The surface this binder covers is a patch of exposed beta strands, bordered by helices and loops, on a DUF4286 family protein from Bacteroidales (the sequence may be just one domain). The binder is an antibody Fv, with heavy (HC) and light (LC) chains numbered sequentially rather than by an antibody scheme. All structures and binding effects here are computed, not measured.

Target: MIVYNTTFHIHKDIVDECLEYLKNSYIPKASESGILYSPYLRRILDSRNEEGESFSVQFHTRDIDSLNEWVRKEGGALQQDLIGRYKEKIAGFSTLLEDIELPK

Starting Fv: VH: EVQLVQSGAEVKKPGESLKISCKGSGYDFTSYIIGWVRQMPGKGLEWMGIILINFSLARYSPSFQGQVTISADKSISTAYLQWSSLKASDTAMYYCARAGWLFSDAAFDIWGQGTMVTVSS VL: DIQMTQSPSTLSASVGDRVTITCRASQSIFNWLAWYQQRPGKAPKLLIYKYDELQSGVPSRFSGSGSGTEFTLTISSLQPDDFATYYCQHTSGFFIPSTFGQGTKVEIK

Co-folded model of the target and the binder:
């Protein structure tokens, strides 16, 4: 399983409004098809500076091909909507994580 | 016209300080990152680091961390690369370039013309 | 750091040939890859972003393909202006430093 993580840097002036948008629009729409699932929105502790604060949005997906399908079918347009809405007041960088089975 | 214009060539001695500039025009400067790329004579491209202009947030390659400072003055649409004490091994061409900063689409679509820095006795 | 390894380091080809250049990442980088052309004495120029998206103004003879750890730049019919060095780049550089491949010099014969 793959975790698609995006770390957002959100300008201090719009943090609360942007978090509401992520919770109520971006995350529901991003996971609507089921290609991305099990969403998490997390505050990154000790990320605040004088200009803004960082948050992680994470989804699970089956594999890299599934993620590529999501980007082509839905993700590209959704990402453009986010950029258009917040412009210079948001930045986001993505990383891929792979689940490693933990013993019990 | 979207462009990045860099400051002119520099000839310096070891131990001297230097600050070179990269001025953006024809676009909203704060809506893009600025990256710096080194190219030593006859060698390939080396990613030095980037700055998120509107967040005043710089990140560096491990090879350059603590060796240079990347900064910007958004009031004049200008990014900077700065050394406190130059070494002969800093002799190289230095490019600035811009990229988008959302969802890891940070390909450098516009490049400055380069600033040649020569450090010799 | 993610290492980007290009092959070949140098290739010679004739006008009209199909040329392929390979870029291999030390770990999966999804689609976060760009290709650049640098002509002698010039700044680099973006050709391909998101591994297969053609930059505006770039001739259609250039194309990108691949996924995950292996990516290819193809020039379908080499032209005299294509004499240059080509670089790949991992483009997710804020948390994981971005890196360029070492370059591939294309010599026209």
């Amino acid at each position: 399983m793959i975790v698609y993580n995006t770390t957002f840097h959100i300008h201090k002036d719009i943090v609360d409004e942007c978090l509401e948008y992520l919770k109520n629009s971006y995350i529901p729409k991003a996971s609507e098809s089921g290609i991305l699932y099990s969403p998490y929105l997390r505050r990154i502790l000790d990320s605040r500076n004088e200009e803004g604060e960082s948050f992680s949005v994470q989804f699970h997906t089956r594999d890299i091909d599934s993620l590529n399908e999501w980007v082509r079918k839905e993700g590209g347009a959704l990402q453009q909507d986010l950029i258009g809405r917040y412009k210079e007041k948001i930045a986001g960088f993505s990383t891929l994580l792979e689940d490693i089975e933990l013993p019990k | 016209e979207v462009q990045l214009v860099q400051s002119g060539a520099e000839v310096k001695k070891p131990g001297e300080s230097l600050k070179i500039s990269c001025k953006g025009s024809g676009y909203d400067f704060t809506s893009y990152i600025i990256g710096w790329v080194r190219q030593m004579p006859g060698k390939g491209l080396e990613w030095m680091g980037i700055i998120l202009i509107n967040f005043s947030l710089a990140r560096y390659s491990p090879s350059f961390q603590g060796q240079v400072t990347i900064s910007a003055d958004k009031s004049i649409s200008t990014a900077y690369l700065q050394w406190s004490s130059l070494k002969a091994s800093d002799t190289a061409m230095y490019y600035c370039a811009r990229a988008g900063w959302l969802f890891s689409d940070a390909a450098f679509d516009i490049w400055g013309q380069g600033t040649m820095v020569t450090v010799s006795s | 750091d993610i290492q980007m390894t290009q092959s070949p380091s140098t290739l010679s080809a004739s006008v009209g040939d199909r040329v392929t250049i390979t870029c291999r990442a030390s770990q999966s980088i999804f689609n976060w890859l760009a290709w650049y052309q640098q002509r002698p004495g010039k700044a680099p120029k973006l050709l391909i972003y998101k591994y297969d998206e053609l930059q505006s103004g770039v001739p259609s003879r250039f194309s990108g393909s691949g996924s995950g750890t292996e990516f290819t730049l193809t020039i379908s019919s080499l032209q005299p202006d294509d004499f240059a060095t080509y670089y790949c780049q991992h483009t997710s550089g804020f948390f994981i430093p971005s890196t360029f491949g070492q370059g591939t010099k294309v010599e026209i014969k």

Each step makes one or more swaps in the reference, meaning the best design so far, which is initially the starting Fv.

Step 1 is HC F55M/F103H. F55, in CDR-H2, lies against target H9, I10, H11, E51, K89 and I90. F103, in CDR-H3, contacts target T6, F8, Y26, Q79 and L82. The model reports severely impaired binding and gives no reliable pose. Both swaps give up a phenyl ring, one for a flexible chain and one for a polar ring, and either could be responsible.

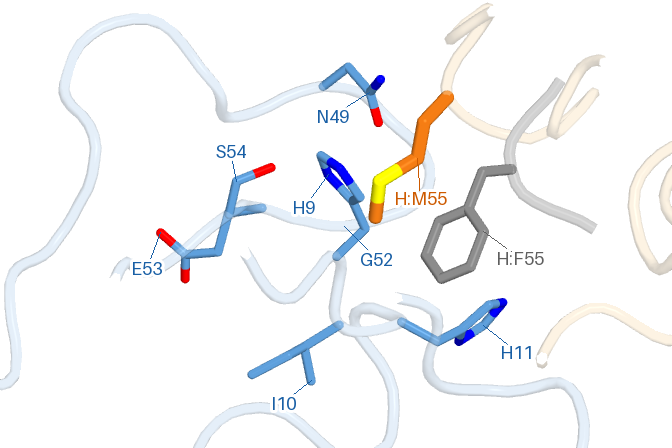
HC F55M near target H9, I10, H11 and N49, with the old side chain gray, the new one orange and target residues blue. In every panel, a dashed line is a polar contact in that particular model; a bond that most other predictions lack is treated as absent in the text.

Step 2 combines HC L102S with LC W32R. L102 touches target F8, I83, A91 and G92, while W32, in CDR-L1, covers target S94, T95 and L96. According to the prediction, this variant binds far worse than the reference. It cannot be placed with confidence. Putting a charge where a broad ring covers an uncharged strand is a plausible cause, but the serine may contribute.

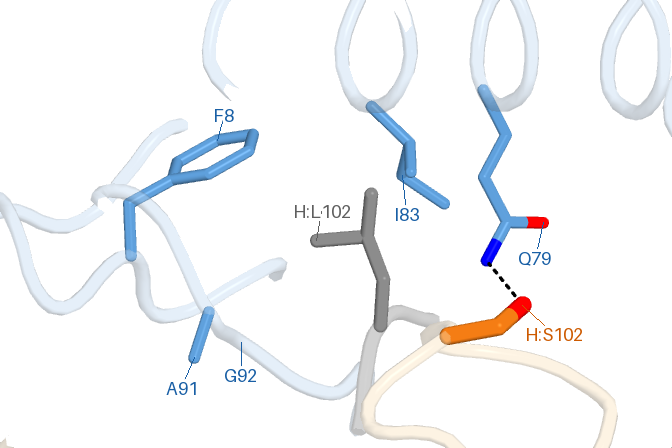
HC L102S with target F8, Q79, I83, A91 and G92.

Step 3, LC W32L/F94L, changes that tryptophan again, along with a CDR-L3 ring resting on target F93. Where these swaps are made, predicted affinity drops steeply. No dependable pose emerges. Both positions remain hydrophobic, so size or flatness probably matters at one or both.

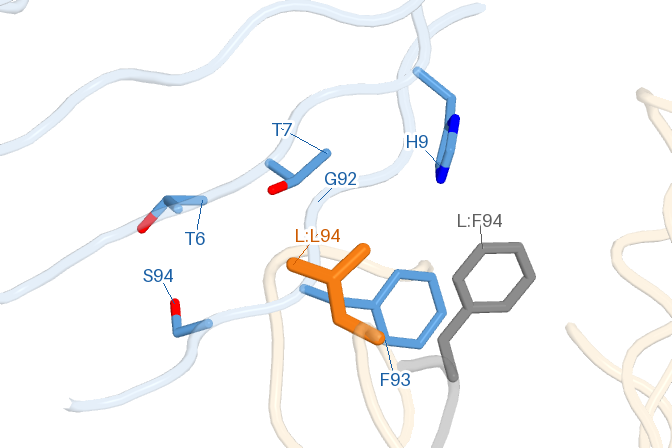
LC F94L, laid onto the earlier design's pose, near target H9, G92 and F93.

Step 4 tries HC F55W alone, at the ring lying between target H9 to H11 and K89 to I90. In its presence, modelled binding appears greatly diminished. The complex is too uncertain to read contacts from, but since tryptophan is also aromatic, the site seems selective for size and shape.

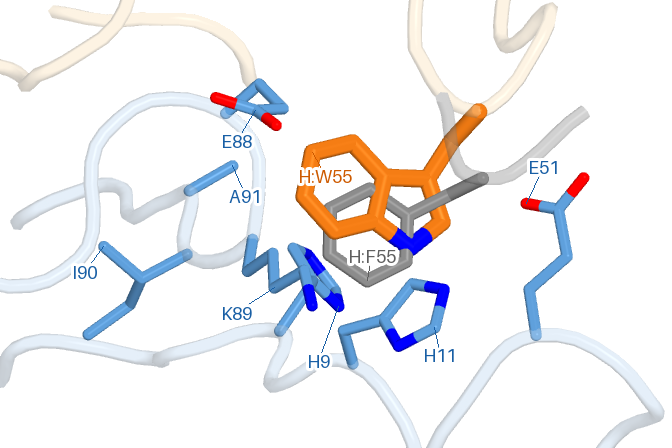
HC F55W among target H9, H11, E51, K89 and I90.

Step 5 is HC L57I, at a CDR-H2 leucine that leans on target H9. Compared with the reference, it shows essentially no change in predicted affinity. Isoleucine keeps the H9 contact, although HC F55 loses touch with target E51 and HC L102 with target A91. A similar hydrophobic side chain apparently does the same job. The leucine stays.

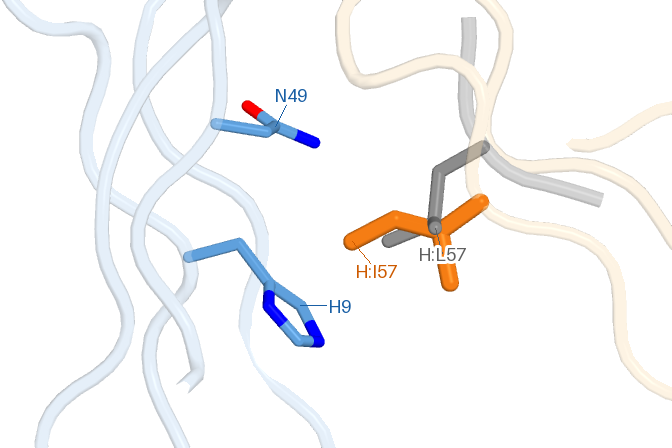
HC L57I beside target H9 and N49.

Step 6 is LC N31I, where the CDR-L1 asparagine only grazes target N68. The model returns roughly unaltered binding. Isoleucine brushes target N68 and V71, probably too lightly to matter, and the reference is unchanged.

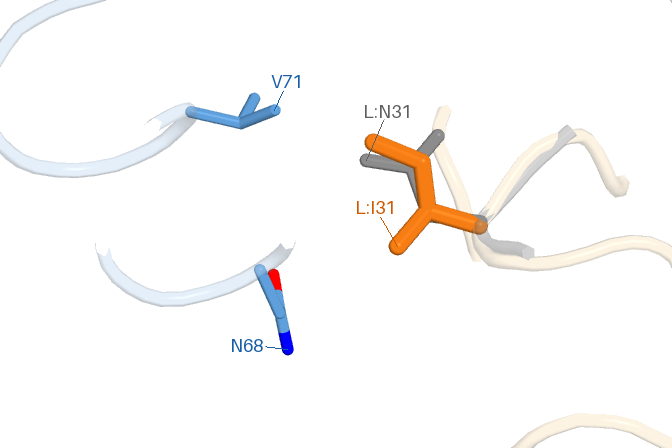
LC N31I near target N68 and V71.

Step 7, HC T30A, changes a CDR-H1 residue in faint contact with target E88. The variant is predicted to bind about as well as the reference. Alanine is just as marginal there, suggesting that the threonine hydroxyl adds little. The swap is not kept.

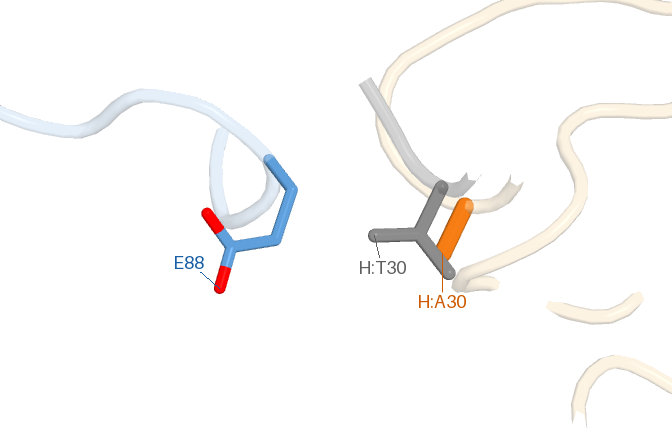
HC T30A near target E88.

Step 8 joins HC N54E/L102G with LC I96A. N54 sits against target E88 and hydrogen bonds to its backbone, L102 lies on the target patch around A91 and G92, and I96 skims target T95. With these swaps, computed affinity falls. There is no trustworthy pose. A long acidic side chain beside E88 could be repelled, though the three effects cannot be separated.

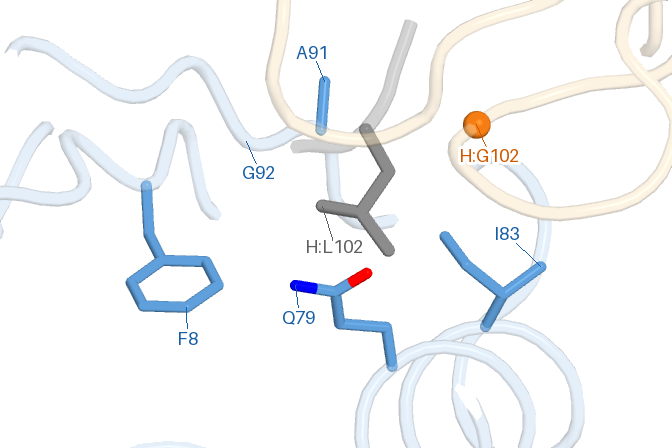
HC L102G with target F8, Q79, I83, A91 and G92.

Step 9 returns to the leucine on target H9 with HC L57N. With asparagine there, predicted binding appears much weaker, and the model finds no convincing arrangement. Asparagine is close to leucine in size, and isoleucine is tolerated, so this small contact probably needs to be nonpolar.

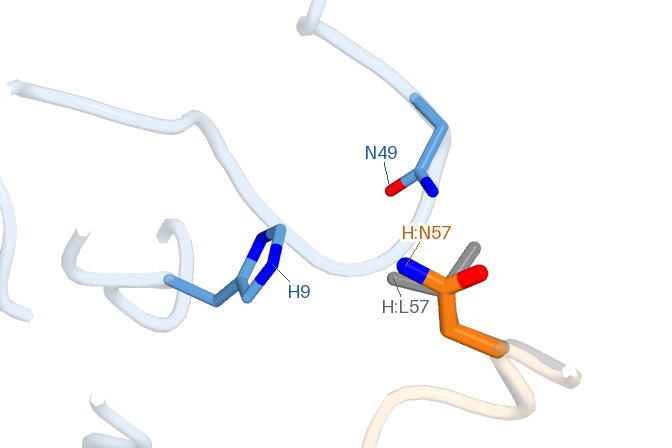
HC L57N beside target H9 and N49.

Step 10 is HC F55L with LC Y51A/F95L. Besides the F55 ring at target H9 to H11, this changes Y51, which lightly touches target N68 and R72, and F95, which contacts target T7 and F93. Relative to the reference, the variant shows a large predicted loss of affinity. Its pose is unresolved, and with three aromatics gone, none can be singled out.

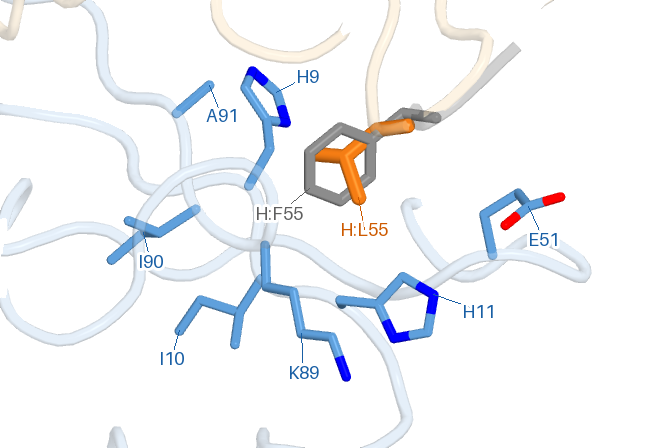
HC F55L among target H9, I10, H11, K89 and I90.

Step 11 pairs the same HC F55L with LC Y51F, keeping a ring near target N68 and R72. The model indicates badly impaired binding, again without a credible pose. The LC swap removes only a hydroxyl, so suspicion falls mainly on leucine failing to fill the F55 site, although that is not isolated.

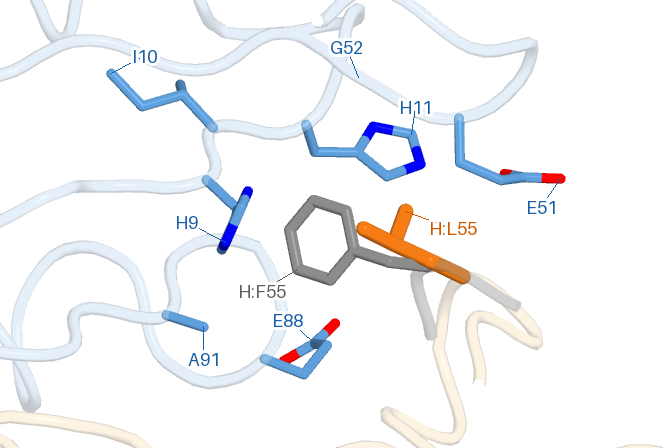
HC F55L, laid onto the earlier design's pose, near target H9, I10, H11 and E51.

Step 12 is HC N54D with LC N31I/F95E. The old residues contact target E88 (N54), N68 (N31, faintly), and T7 and F93 (F95). By the prediction, this variant binds better, and it becomes the reference. E95 hydrogen bonds to target T7 and touches T95, while I31 skims N68 and V71. D54 stays against target E88 but loses the backbone bond, and HC L52 gains contact with target H9. N31I is neutral alone, and glutamate suits a pair of threonines, so F95E is a reasonable but unproven source of the gain.

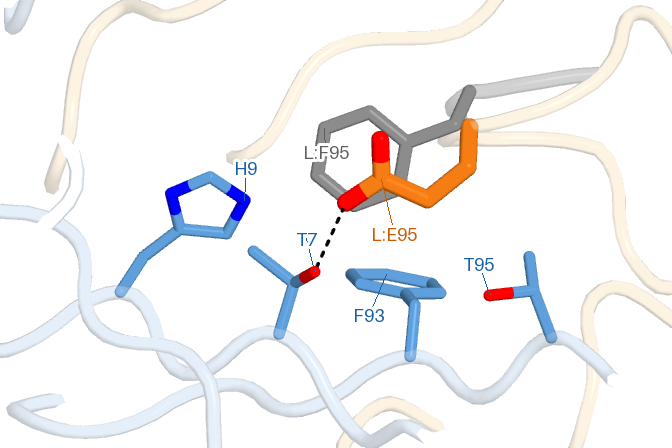
LC F95E with target T7, H9, F93 and T95.

Step 13 makes HC F55R/L102Q. In the new reference, F55 still spans target H9 to H11, K89 and I90, and L102 touches target I83, A91 and G92. With this pair, expected affinity plunges, and the binder has no well-defined position. Arginine near target K89 and in place of a fitted ring is an obvious suspect, but glutamine may also hurt.

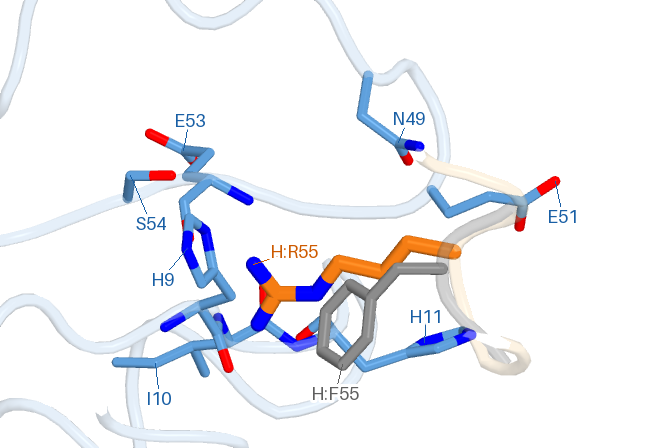
HC F55R, laid onto the earlier design's pose, near target H9, I10, H11 and E51.

Step 14 combines HC L57S/L102R with LC I31Y, changing residues next to target H9, the I83/A91/G92 patch, and N68 and V71, respectively. In their presence, modelled binding appears sharply reduced. No reliable contacts can be read. Serine at 57 echoes the polar swap of step 9, and the two bulkier replacements may add crowding.

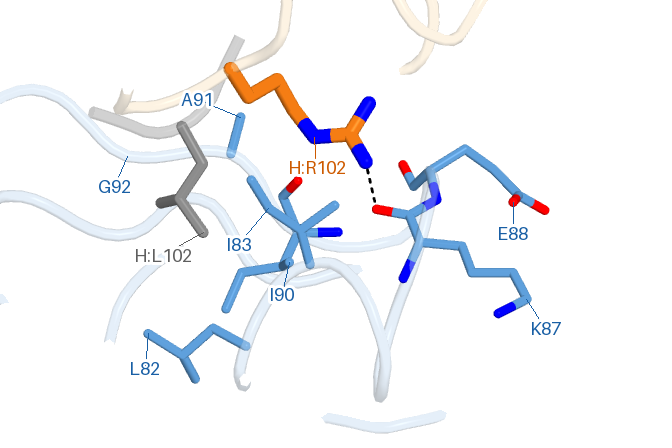
HC L102R near target L82, I83, K87, A91 and G92.

Step 15 tests HC L102G alone, removing the side chain that meets target I83, A91 and G92. Against the reference, it shows a gain in predicted affinity, and it is carried forward. Glycine itself only grazes G92, but HC W101 now lies against target G92 and HC S104 against target S94. W101 loses target K87, and HC F103 loses target L82. Glycine's small size and flexibility may let CDR-H3 settle better on the strand. The loss in step 8 therefore likely reflects the accompanying swaps or the different background.

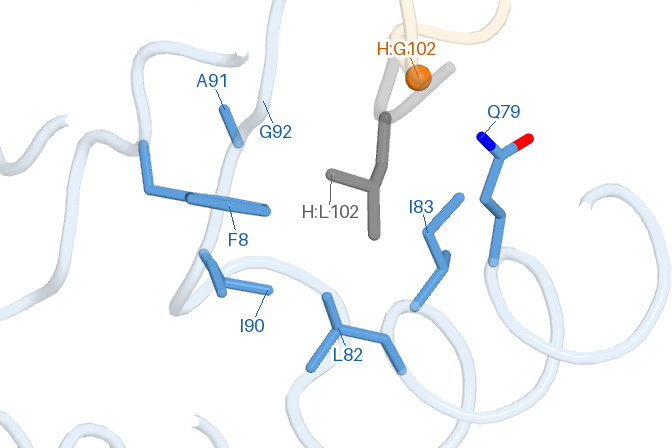
HC L102G with target Q79, I83, I90, A91 and G92.

Step 16 is HC D54S/F103I. At this point D54 hydrogen bonds to target H11 and sits against E88, while F103 contacts target T6, F8 and Q79 and makes a backbone bond with G92. The model reports improved binding, making this the reference. S54 keeps the H11 bond and restores the one to the E88 backbone, with no negative charge. I103 faces the target helix at W70, V71, G75 and Q79, and the backbones of both I103 and HC W101 bond to Q79. HC K74, in the framework, gains a salt bridge to target E51, while HC S104 leaves target S94. Charge relief and loop repacking are both plausible, and neither swap is tested alone.

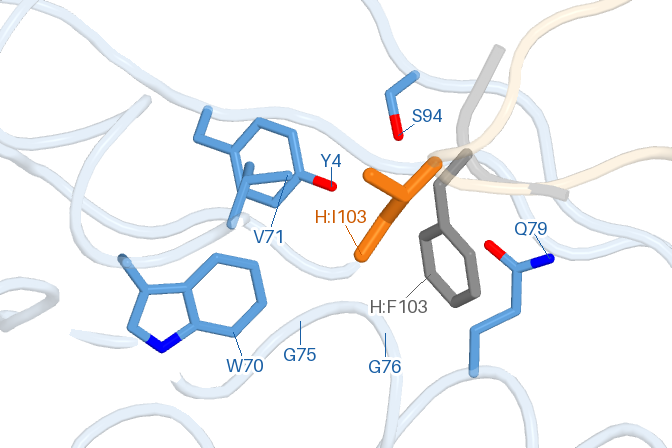
HC F103I with target W70, V71, G75 and Q79.

Step 17 is HC S104F, at a serine whose backbone now hydrogen bonds to target Q79. Where this swap is made, predicted affinity declines. The ring contacts Q79, but the backbone bond disappears, as do the bonds from HC W101 to target Q79 and HC S54 to target H11. HC L52 also loses target A91. The added bulk seems to push the binder out of position.

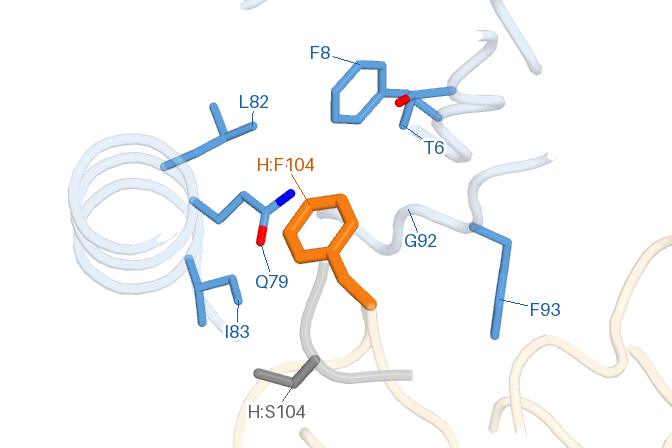
HC S104F, with the old binder laid onto the new pose, near target F8, Q79, L82 and I83.

The best design overall is the one from step 16, carrying HC N54S/L102G/F103I and LC N31I/F95E. It has a confidently modelled interface and is predicted to bind far better than the starting Fv.

Final Fv: VH: EVQLVQSGAEVKKPGESLKISCKGSGYDFTSYIIGWVRQMPGKGLEWMGIILISFSLARYSPSFQGQVTISADKSISTAYLQWSSLKASDTAMYYCARAGWGISDAAFDIWGQGTMVTVSS VL: DIQMTQSPSTLSASVGDRVTITCRASQSIFIWLAWYQQRPGKAPKLLIYKYDELQSGVPSRFSGSGSGTEFTLTISSLQPDDFATYYCQHTSGFEIPSTFGQGTKVEIK

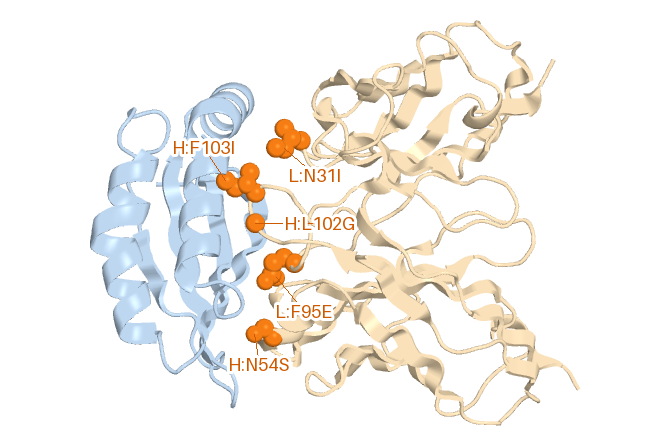
The whole final complex, with the target pale blue, the binder pale orange and side chains that differ from the start as orange spheres.

For this target, the predictions favor phenylalanine at HC 55 against target H9 to H11, K89 and I90, an aliphatic residue at HC 57 on target H9, and a small, neutral hydrogen bonder at HC 54 between target H11 and E88. In CDR-H3, they favor glycine at 102, bonding backbone to backbone with target G92, isoleucine at 103 against the helix, and a small residue at 104 beside target Q79. The choices at 54 and 103 are supported only as a pair.

On the LC, the predictions support keeping W32 over target S94 to L96 and F94 at target H9 and F93, though these are only changed in combinations, and they accept glutamate at 95 near target T95. HC W101, covering target I83 and I90 to F93, LC F30, on the target helix and L96, and LC Y51 and D52, bonding to target R72, also carry the final modelled interface. Of these, W101, F30 and D52 are never varied. HC 30 and LC 31 look permissive.

The predictions argue against replacing HC F55, since every variant that does so fares far worse, and against polar residues at HC 57 or bulk at HC 104. More tentatively, they disfavor long polar side chains at HC 102 and glutamate at HC 54, next to target E88.